# Side-chain replacements in a minibinder against a lipocalin-like protein

The target is a lipocalin-like domain-containing protein from Flavobacteriaceae.

Target sequence: MNKKILFFLFGIVLLGCAKNNPEEQLEHLTGYWEIDRVEITEDSVINYKVNATVDYIEFDGEEGFRKKVKPQFDGSYKTSEDIEEISAQIENDSLRLHYKTPFDEWTETVISAEEDKFSVLNRDGKIYHYTKFTSLLDENEEEK

Starting binder sequence: QSYEERAVLFYKYVAKIFKALEEDDEEKAEKIAKELVEEFSRKEVIEFQEEAQDFGVSEKAYLALMFIYKEMRKQ

Predicted structure:
């Protein structure tokens, strides 16, 4: 009996420790991101090997934006003029991203965010998984 | 090989990647991209793709270039 209760409590603690807190999640969101996969309901997943565009996200405190960019072979990015404004708020122990454009408003809930990846629950009920995009000019890895 | 001969070979690789993507065969596109980056130096890839982009490319053609981009990133 005590082992079953302890095992259950240990499992709960592990799940809680695996999810970083909302303030830490926000600290990881600034950067260049590409979609890795989308979890559709009912055990359906769409995987992406390569993306033609990348999402650039930037936050200054709780206010930020997202825009699509196209990586270039010289390591730069071409940008669009379309910008989605974002307000980050912590609601019920979850980081929520409130998006606004001239024509629409919506919210996504951050499920997890780490240095190299994050995931969000979209208003459409799907889970979008992003990985960090690294340009050809990343001096940490590939200079020969 | 002359510069022009190298450029023709490069564009043949890009055309094969594009065709694989038109056939929805991303694994073939990735394989051809790996072969390209093994054949060409990083400097050659940058030079030849810059010339191609100066004339504009469709979104699918740009996706083919991104397969090459990702393979170069792995080097």
């Amino acid at each position: 009996m005590n082992k079953k209760i302890l095992f259950f409590l240990f499992g709960i603690v592990l799940l809680g420790c695996a999810k970083n807190n909302p303030e830490e999640q926000l600290e990881h969101l600034t950067g260049y991101w590409e979609i890795d996969r989308v979890e559709i309901t009912e055990d359906s997943v769409i995987n992406y090997k390569v993306n033609a565009t990348v999402d650039y996200i930037e936050f200054d405190g709780e206010e930020g934006f997202r825009k699509k960019v196209k990586p270039q072979f010289d390591g730069s990015y071409k940008t669009s003029e379309d910008i989605e404004e974002i307000s980050a708020q912590i609601e019920n122990d979850s980081l929520r991203l409130h998006y606004k454009t001239p024509f629409d408003e919506w919210t996504e809930t951050v499920i997890s965010a780490e240095e190299d990846k994050f995931s969000v629950l979209n208003r459409d009920g799907k889970i979008y998984h992003y990985t960090k995009f690294t340009s050809l000019l990343d001096e940490n890895e590939e200079e020969k | 090989q002359s510069y022009e001969e190298r450029a023709v070979l490069f564009y043949k690789y890009v055309a094969k990647i594009f065709k694989a993507l038109e056939e929805d065969d991303e694994e073939k596109a990735e394989k051809i991209a790996k072969e390209l980056v093994e054949e060409f130096s990083r400097k050659e890839v940058i030079e030849f793709q810059e010339e191609a982009q100066d004339f504009g490319v469709s979104e699918k053609a740009y996706l083919a270039l991104m397969f090459i981009y990702k393979e170069m990133r792995k080097q």

All structures and binding effects described here are predicted by computation and have not been measured in a laboratory.

1. How is binding affected by Arg73Gly in the binder? Result: Negatively, by prediction. Arg73, in helix 4, rests against target Thr134 and hydrogen-bonds to its backbone, whereas the mutant cannot be placed reliably on the target. Glycine leaves no side chain for packing and tends to loosen helices, and either effect could contribute. The starting design remains the current lead.

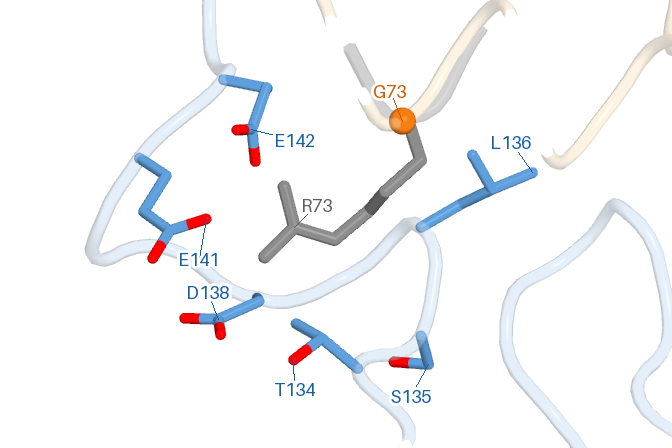
Arg73Gly, overlaid on the earlier pose, with the old side chain in gray, the new residue in orange and target residues, including Thr134 and Leu136, in blue. The close-ups each come from a single predicted structure, whose polar contacts are dashed; some don't hold up in repeat predictions, and the text doesn't count them.

2. Is binding to the target diminished in the Ile46Leu mutant? Result: Yes, it is predicted to be diminished. Binder Ile46, in helix 3, only grazes target Phe73, yet with leucine no dependable binding arrangement emerges. So faint a contact does not explain the loss. Isoleucine stays.

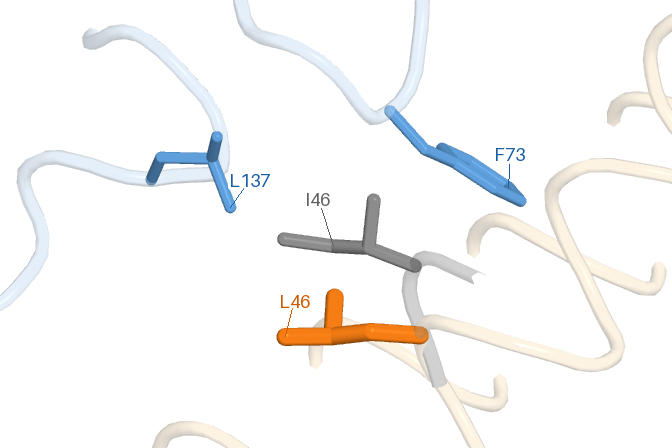
Ile46Leu beside target Phe73 and Leu137.

3. Is binding lost with Arg73Leu? Result: No, a gain is predicted. The binder trades arginine's hydrogen bond and packing at target Thr134 for leucine's contact with target Leu136. Leucine suits a helix, and pairing two nonpolar side chains probably shelters both from water. This mutant becomes the current lead.

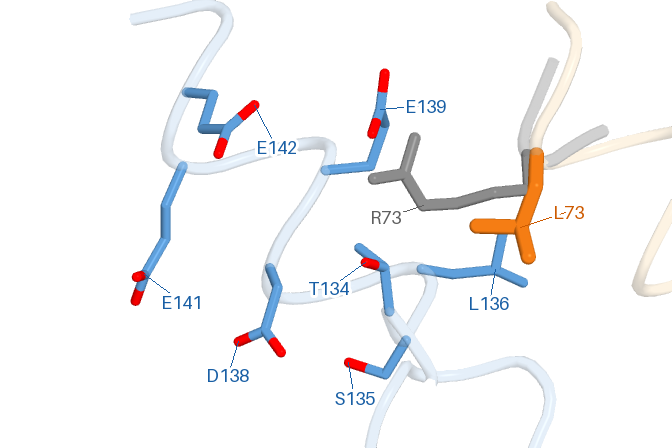
Arg73Leu with nearby target residues, including Thr134, Ser135 and Leu136.

4. How does Lys70Arg affect binding? Result: Negatively, in the model. Binder Lys70 forms a salt bridge with target Glu34 and lies against target Val50. Arginine instead hydrogen-bonds to the backbone of target Lys49. Both side chains are positive, so the loss appears to concern where the charge sits. Lysine is retained.

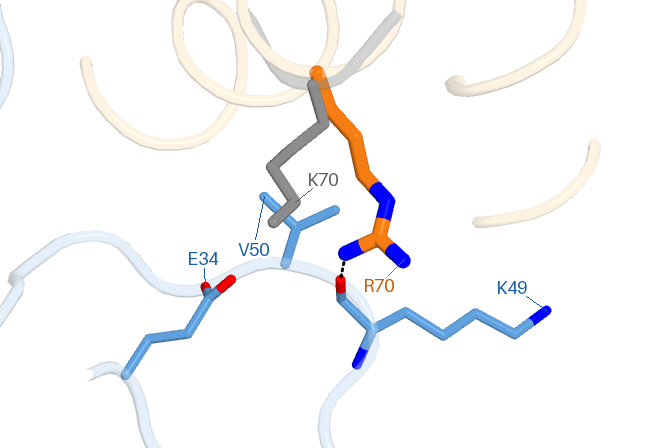
Lys70Arg among target Glu34, Lys49 and Val50.

5. Is binding diminished in the Met66Phe mutant? Result: Yes, predicted binding is greatly diminished. Binder Met66, in helix 4, nestles against target Pro71 and Phe133, while phenylalanine yields no convincing complex. A flexible, unbranched chain can probably adapt to this nonpolar spot in a way that a rigid ring cannot. Methionine stays.

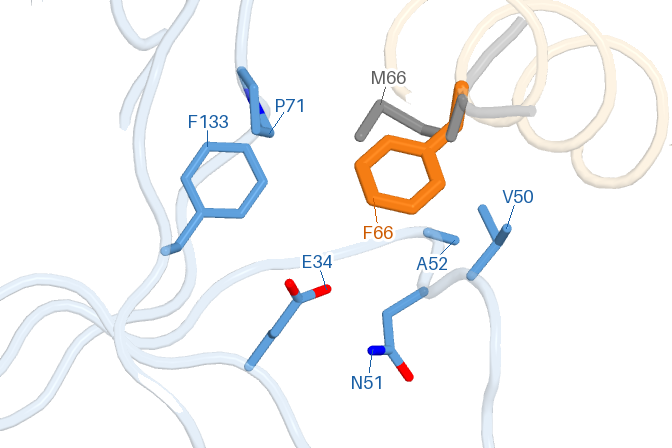
Met66Phe, overlaid on the earlier pose, near target Val50, Pro71 and Phe133.

6. Is binding lost with Tyr69Ile? Result: Yes, computed binding declines steeply. Binder Tyr69 touches target Pro71, Gln72, Phe73, Phe133, Ser135 and Leu136, and hydrogen-bonds to the Leu136 backbone. The mutant's placement is uncertain. Isoleucine is presumably too short to span these two stretches of the target, and its side chain cannot form a hydrogen bond. The current lead stands.

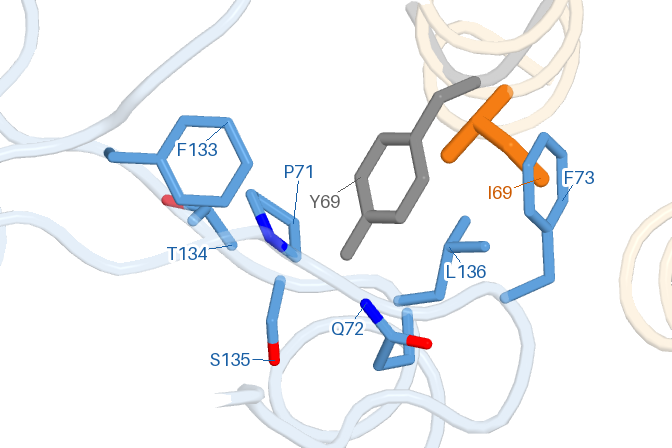
Tyr69Ile, overlaid on the earlier pose, with target Pro71 to Phe73 and Phe133 to Leu136.

7. How is binding affected by Phe67Met? Result: Negatively, according to the prediction. Either side chain at binder position 67 touches target Val50, but in the mutant, binder Lys70 loses its own contact with that valine. The ring may organize the local packing better than a flexible chain does. Phenylalanine is kept.

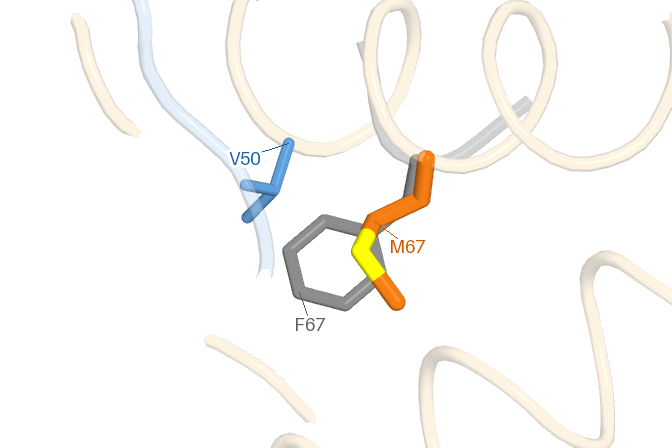
Phe67Met next to target Val50.

8. Is binding diminished in the Met66Ile/Tyr69Leu/Lys70Tyr mutant? Result: Yes, a large drop is predicted. No reliable complex is found. The replacements put at risk binder Met66's packing against target Pro71 and Phe133, binder Tyr69's broad contacts, and binder Lys70's salt bridge to target Glu34. Their separate costs cannot be told apart, and none is carried forward.

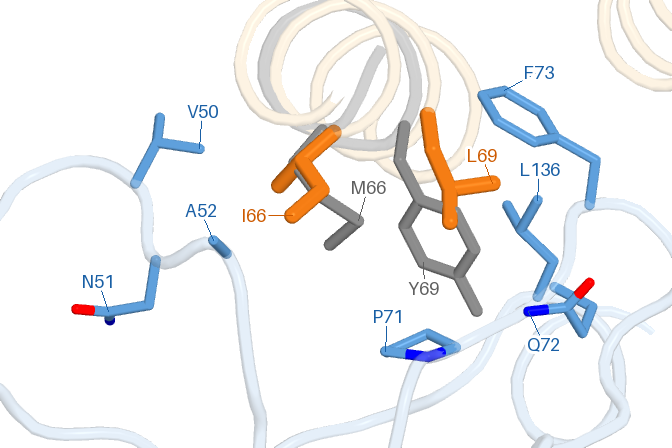
Tyr69Leu and Met66Ile, overlaid on the earlier pose, near target Val50, Pro71, Phe73 and Leu136.

9. Is binding lost with Glu22Gln/Gln49Arg/Tyr69Arg? Result: Yes, modelled binding declines sharply. In the current lead, Glu22 has no lasting contact with the target, Gln49 leans on target Phe73, and Tyr69 bridges the target stretches around Phe73 and Leu136. The mutant has no well-defined position on the target. The two interface replacements are the likelier causes, though this mutant isolates neither. All three are dropped.

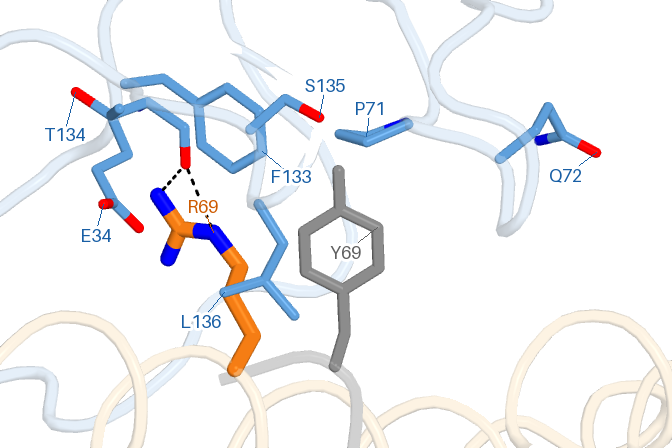
Tyr69Arg with target residues including Glu34, Pro71, Phe133 and Leu136.

10. How does Glu59Leu affect binding? Result: Very negatively, by prediction. Binder Glu59, in helix 4, merely brushes target Ala52, but the leucine mutant cannot be positioned with confidence. The contacts do not account for so large an effect. Glutamate stays.

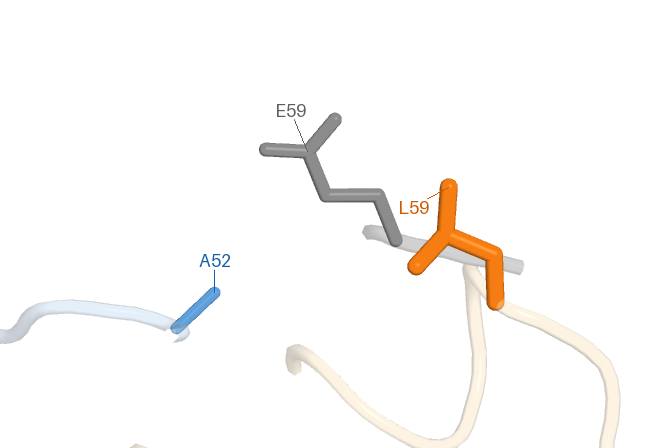
Glu59Leu, overlaid on the earlier pose, beside target Ala52.

11. Is binding to the target diminished in the Tyr62Gln mutant? Result: No, it is predicted to be enhanced. Glutamine keeps tyrosine's packing against target Ala52 and Lys70, but hydrogen-bonds to the target backbone at Ala52 instead of Pro71. Elsewhere, binder Ile46 gains contact with target Asp74, binder Gln49 hydrogen-bonds to the backbone of target Phe73, and binder Met66 reaches target Asn51. The smaller polar side chain may let its neighbours settle closer. The current lead now carries Tyr62Gln/Arg73Leu.

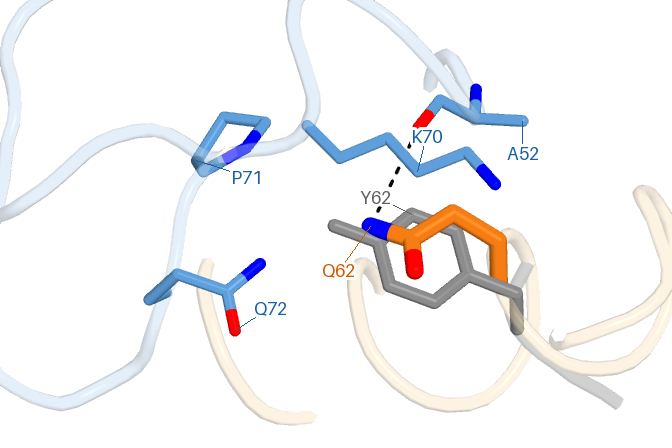
Tyr62Gln among target Ala52, Lys70, Pro71 and Gln72.

12. Is binding lost with Ala15Gly/Ile46Val/Tyr69Arg? Result: Yes, binding is expected to decline severely. No trustworthy arrangement emerges. Binder Ala15 makes no consistent target contact, though glycine could weaken helix 1. Valine shortens a side chain that touches target Phe73 and Asp74, and arginine removes the widely packed ring of binder Tyr69. Any of these could contribute, and the current lead is unchanged.

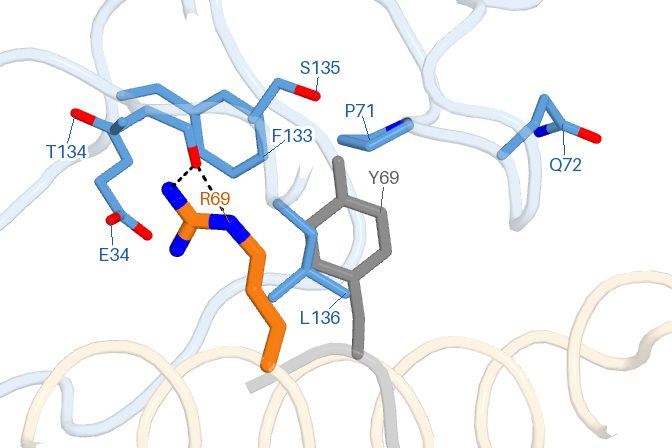
Tyr69Arg near target Glu34, Pro71, Gln72 and Phe133 to Leu136.

13. How is binding affected by Tyr69Arg alone? Result: Very negatively, in the model. Without tyrosine's packing around target Pro71, Phe73 and Phe133, and its hydrogen bond to target Leu136, the binder finds no assured placement. This replacement is thus enough for a large predicted loss in the current lead, where arginine apparently cannot stand in for the ring. It is not adopted.

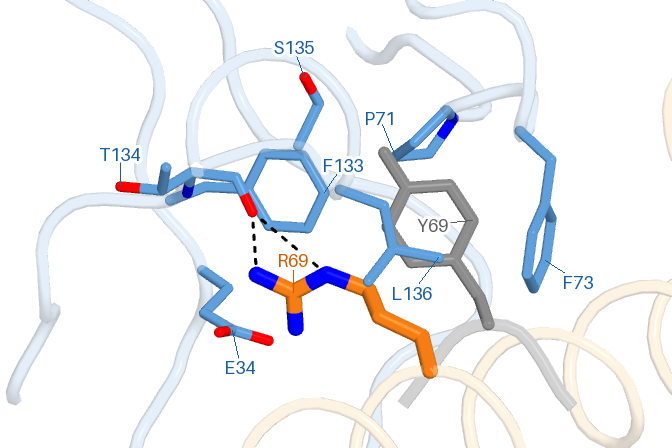
Tyr69Arg near target Glu34, Pro71, Phe73 and Phe133 to Leu136.

14. Is binding diminished in the Glu50Ile mutant? Result: Yes, computed binding is diminished. Binder Glu50, in helix 3, sits close to target Asp74, another negative residue. Isoleucine removes that pairing but makes no lasting contact of its own, and binder Gln49 loses its hydrogen bond to the backbone of target Phe73. That loss may outweigh any relief from repulsion. The current lead stands.

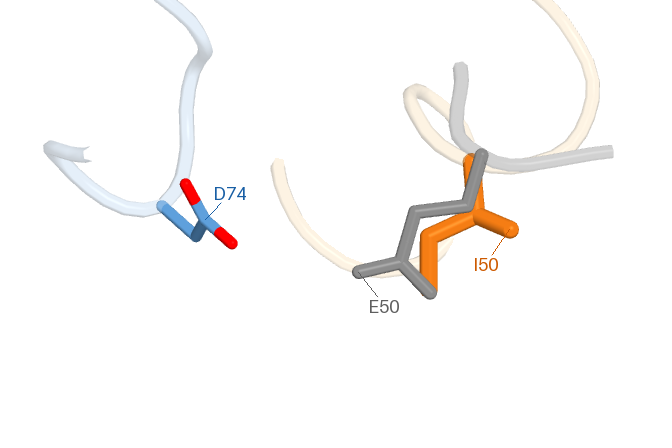
Glu50Ile beside target Asp74.

15. Is binding lost with Met66Tyr? Result: Yes, a steep decline is predicted. Binder Met66 now fits among target Asn51, Ala52, Pro71 and Phe133, and tyrosine leaves the complex unresolved. Together with the phenylalanine mutant, this suggests that the site has too little room for an aromatic ring. Methionine is retained.

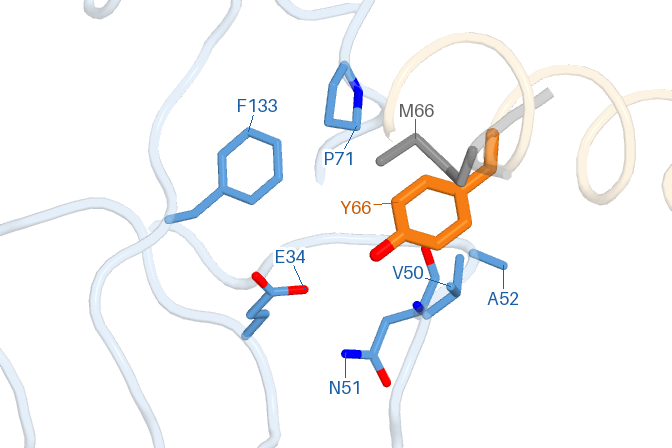
Met66Tyr, overlaid on the earlier pose, among target Asn51, Ala52, Pro71 and Phe133.

16. How is binding affected by Glu50Ile/Gln62Tyr/Tyr69Arg? Result: Positively, by prediction. The binder shifts on the target. Its Ile50 packs against target Phe73 and Asp74, where glutamate had faced a like charge. The restored Tyr62 keeps contact with target Ala52 and Lys70, adds Phe73, and moves the backbone hydrogen bond from Ala52 back to Pro71. Binder Arg69 gives up tyrosine's contacts with target Pro71 to Phe73 and Ser135 but still touches Phe133 and Leu136. It also forms a salt bridge with target Glu34 and hydrogen-bonds to the backbone of Thr134 instead of Leu136. Binder Ile46 moves from target Phe73 and Asp74 to Leu136 and Leu137, binder Val45 leaves Phe73, and binder Glu26 meets target Lys49. Since Glu50Ile and Tyr69Arg each fare worse alone, the replacements seem to depend on one another. Perhaps Ile50 and Tyr62 cover target Phe73, freeing Arg69 to reach Glu34, but no single replacement can be credited. This mutant becomes the current lead.

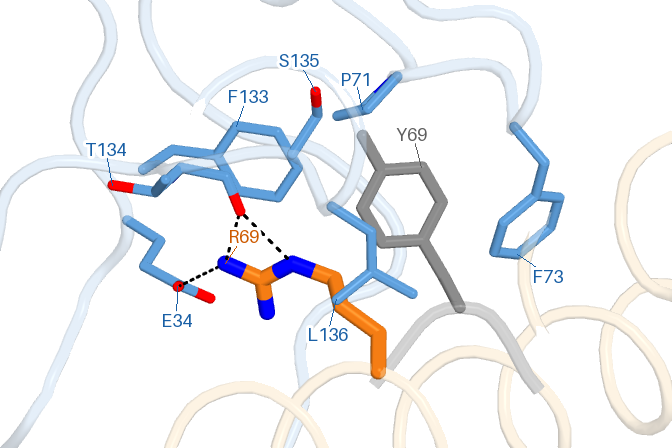
Tyr69Arg with target residues including Glu34, Phe73, Phe133, Thr134 and Leu136.

17. Is binding diminished in the Phe67Gln mutant? Result: Yes, it is predicted to be diminished. Binder Phe67 lies against target Lys49 and Val50, while glutamine touches only Val50. Target Lys49 also loses its salt bridge with binder Glu30 and its packing with binder Lys70, and binder Met66 parts from Val50. A new contact between binder Arg42 and target Glu141 does not appear to compensate. The ring again seems to steady the contacts around this target loop, and it is kept.

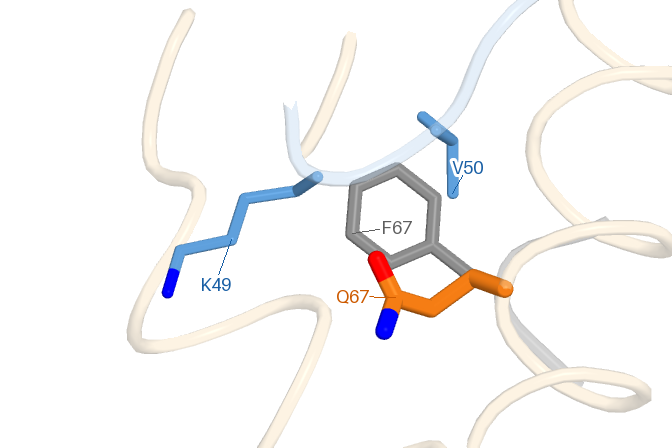
Phe67Gln beside target Lys49 and Val50.

The best design overall is mutant 16, which is predicted to bind far better than the start and has a confidently modelled interface. With tyrosine back at position 62, it differs from the start by Glu50Ile/Tyr69Arg/Arg73Leu.

Final binder sequence: QSYEERAVLFYKYVAKIFKALEEDDEEKAEKIAKELVEEFSRKEVIEFQIEAQDFGVSEKAYLALMFIRKEMLKQ

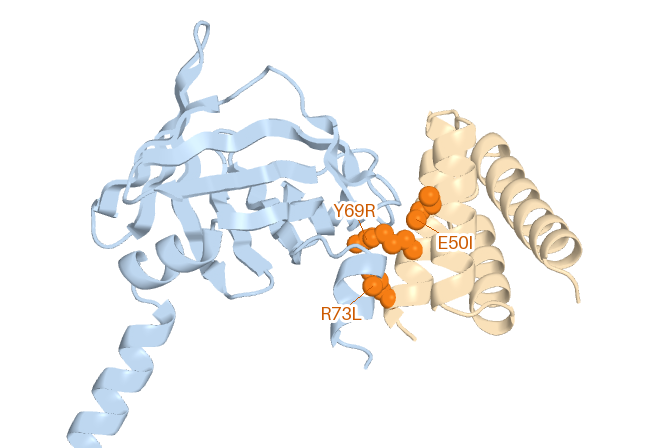
The final complex, with the target in pale blue, the binder in pale orange and the side chains that differ from the start as orange spheres.

For this target, the predictions favor a binder whose helix 4 carries most of the interface, with helix 3 helping to cover target Phe73 and Leu136. On the binder, they favor flexible methionine at 66 against target Pro71 and Phe133, phenylalanine at 67 against target Lys49 and Val50, lysine over arginine at 70, and leucine at 73 against target Leu136.

Binder positions 50, 62 and 69 are best chosen together. With Glu50 and Tyr69, glutamine is preferred at 62. The top-ranked combination instead sets nonpolar Ile50 and aromatic Tyr62 against target Phe73, with positive Arg69 reaching target Glu34.

The predictions argue against aromatic rings at binder position 66, methionine or glutamine at 67, glycine at 73, and lone replacements of Tyr69 by isoleucine or arginine, or of Glu50 by isoleucine. They also disfavor leucine at 46 or 59, for reasons the contacts leave unclear.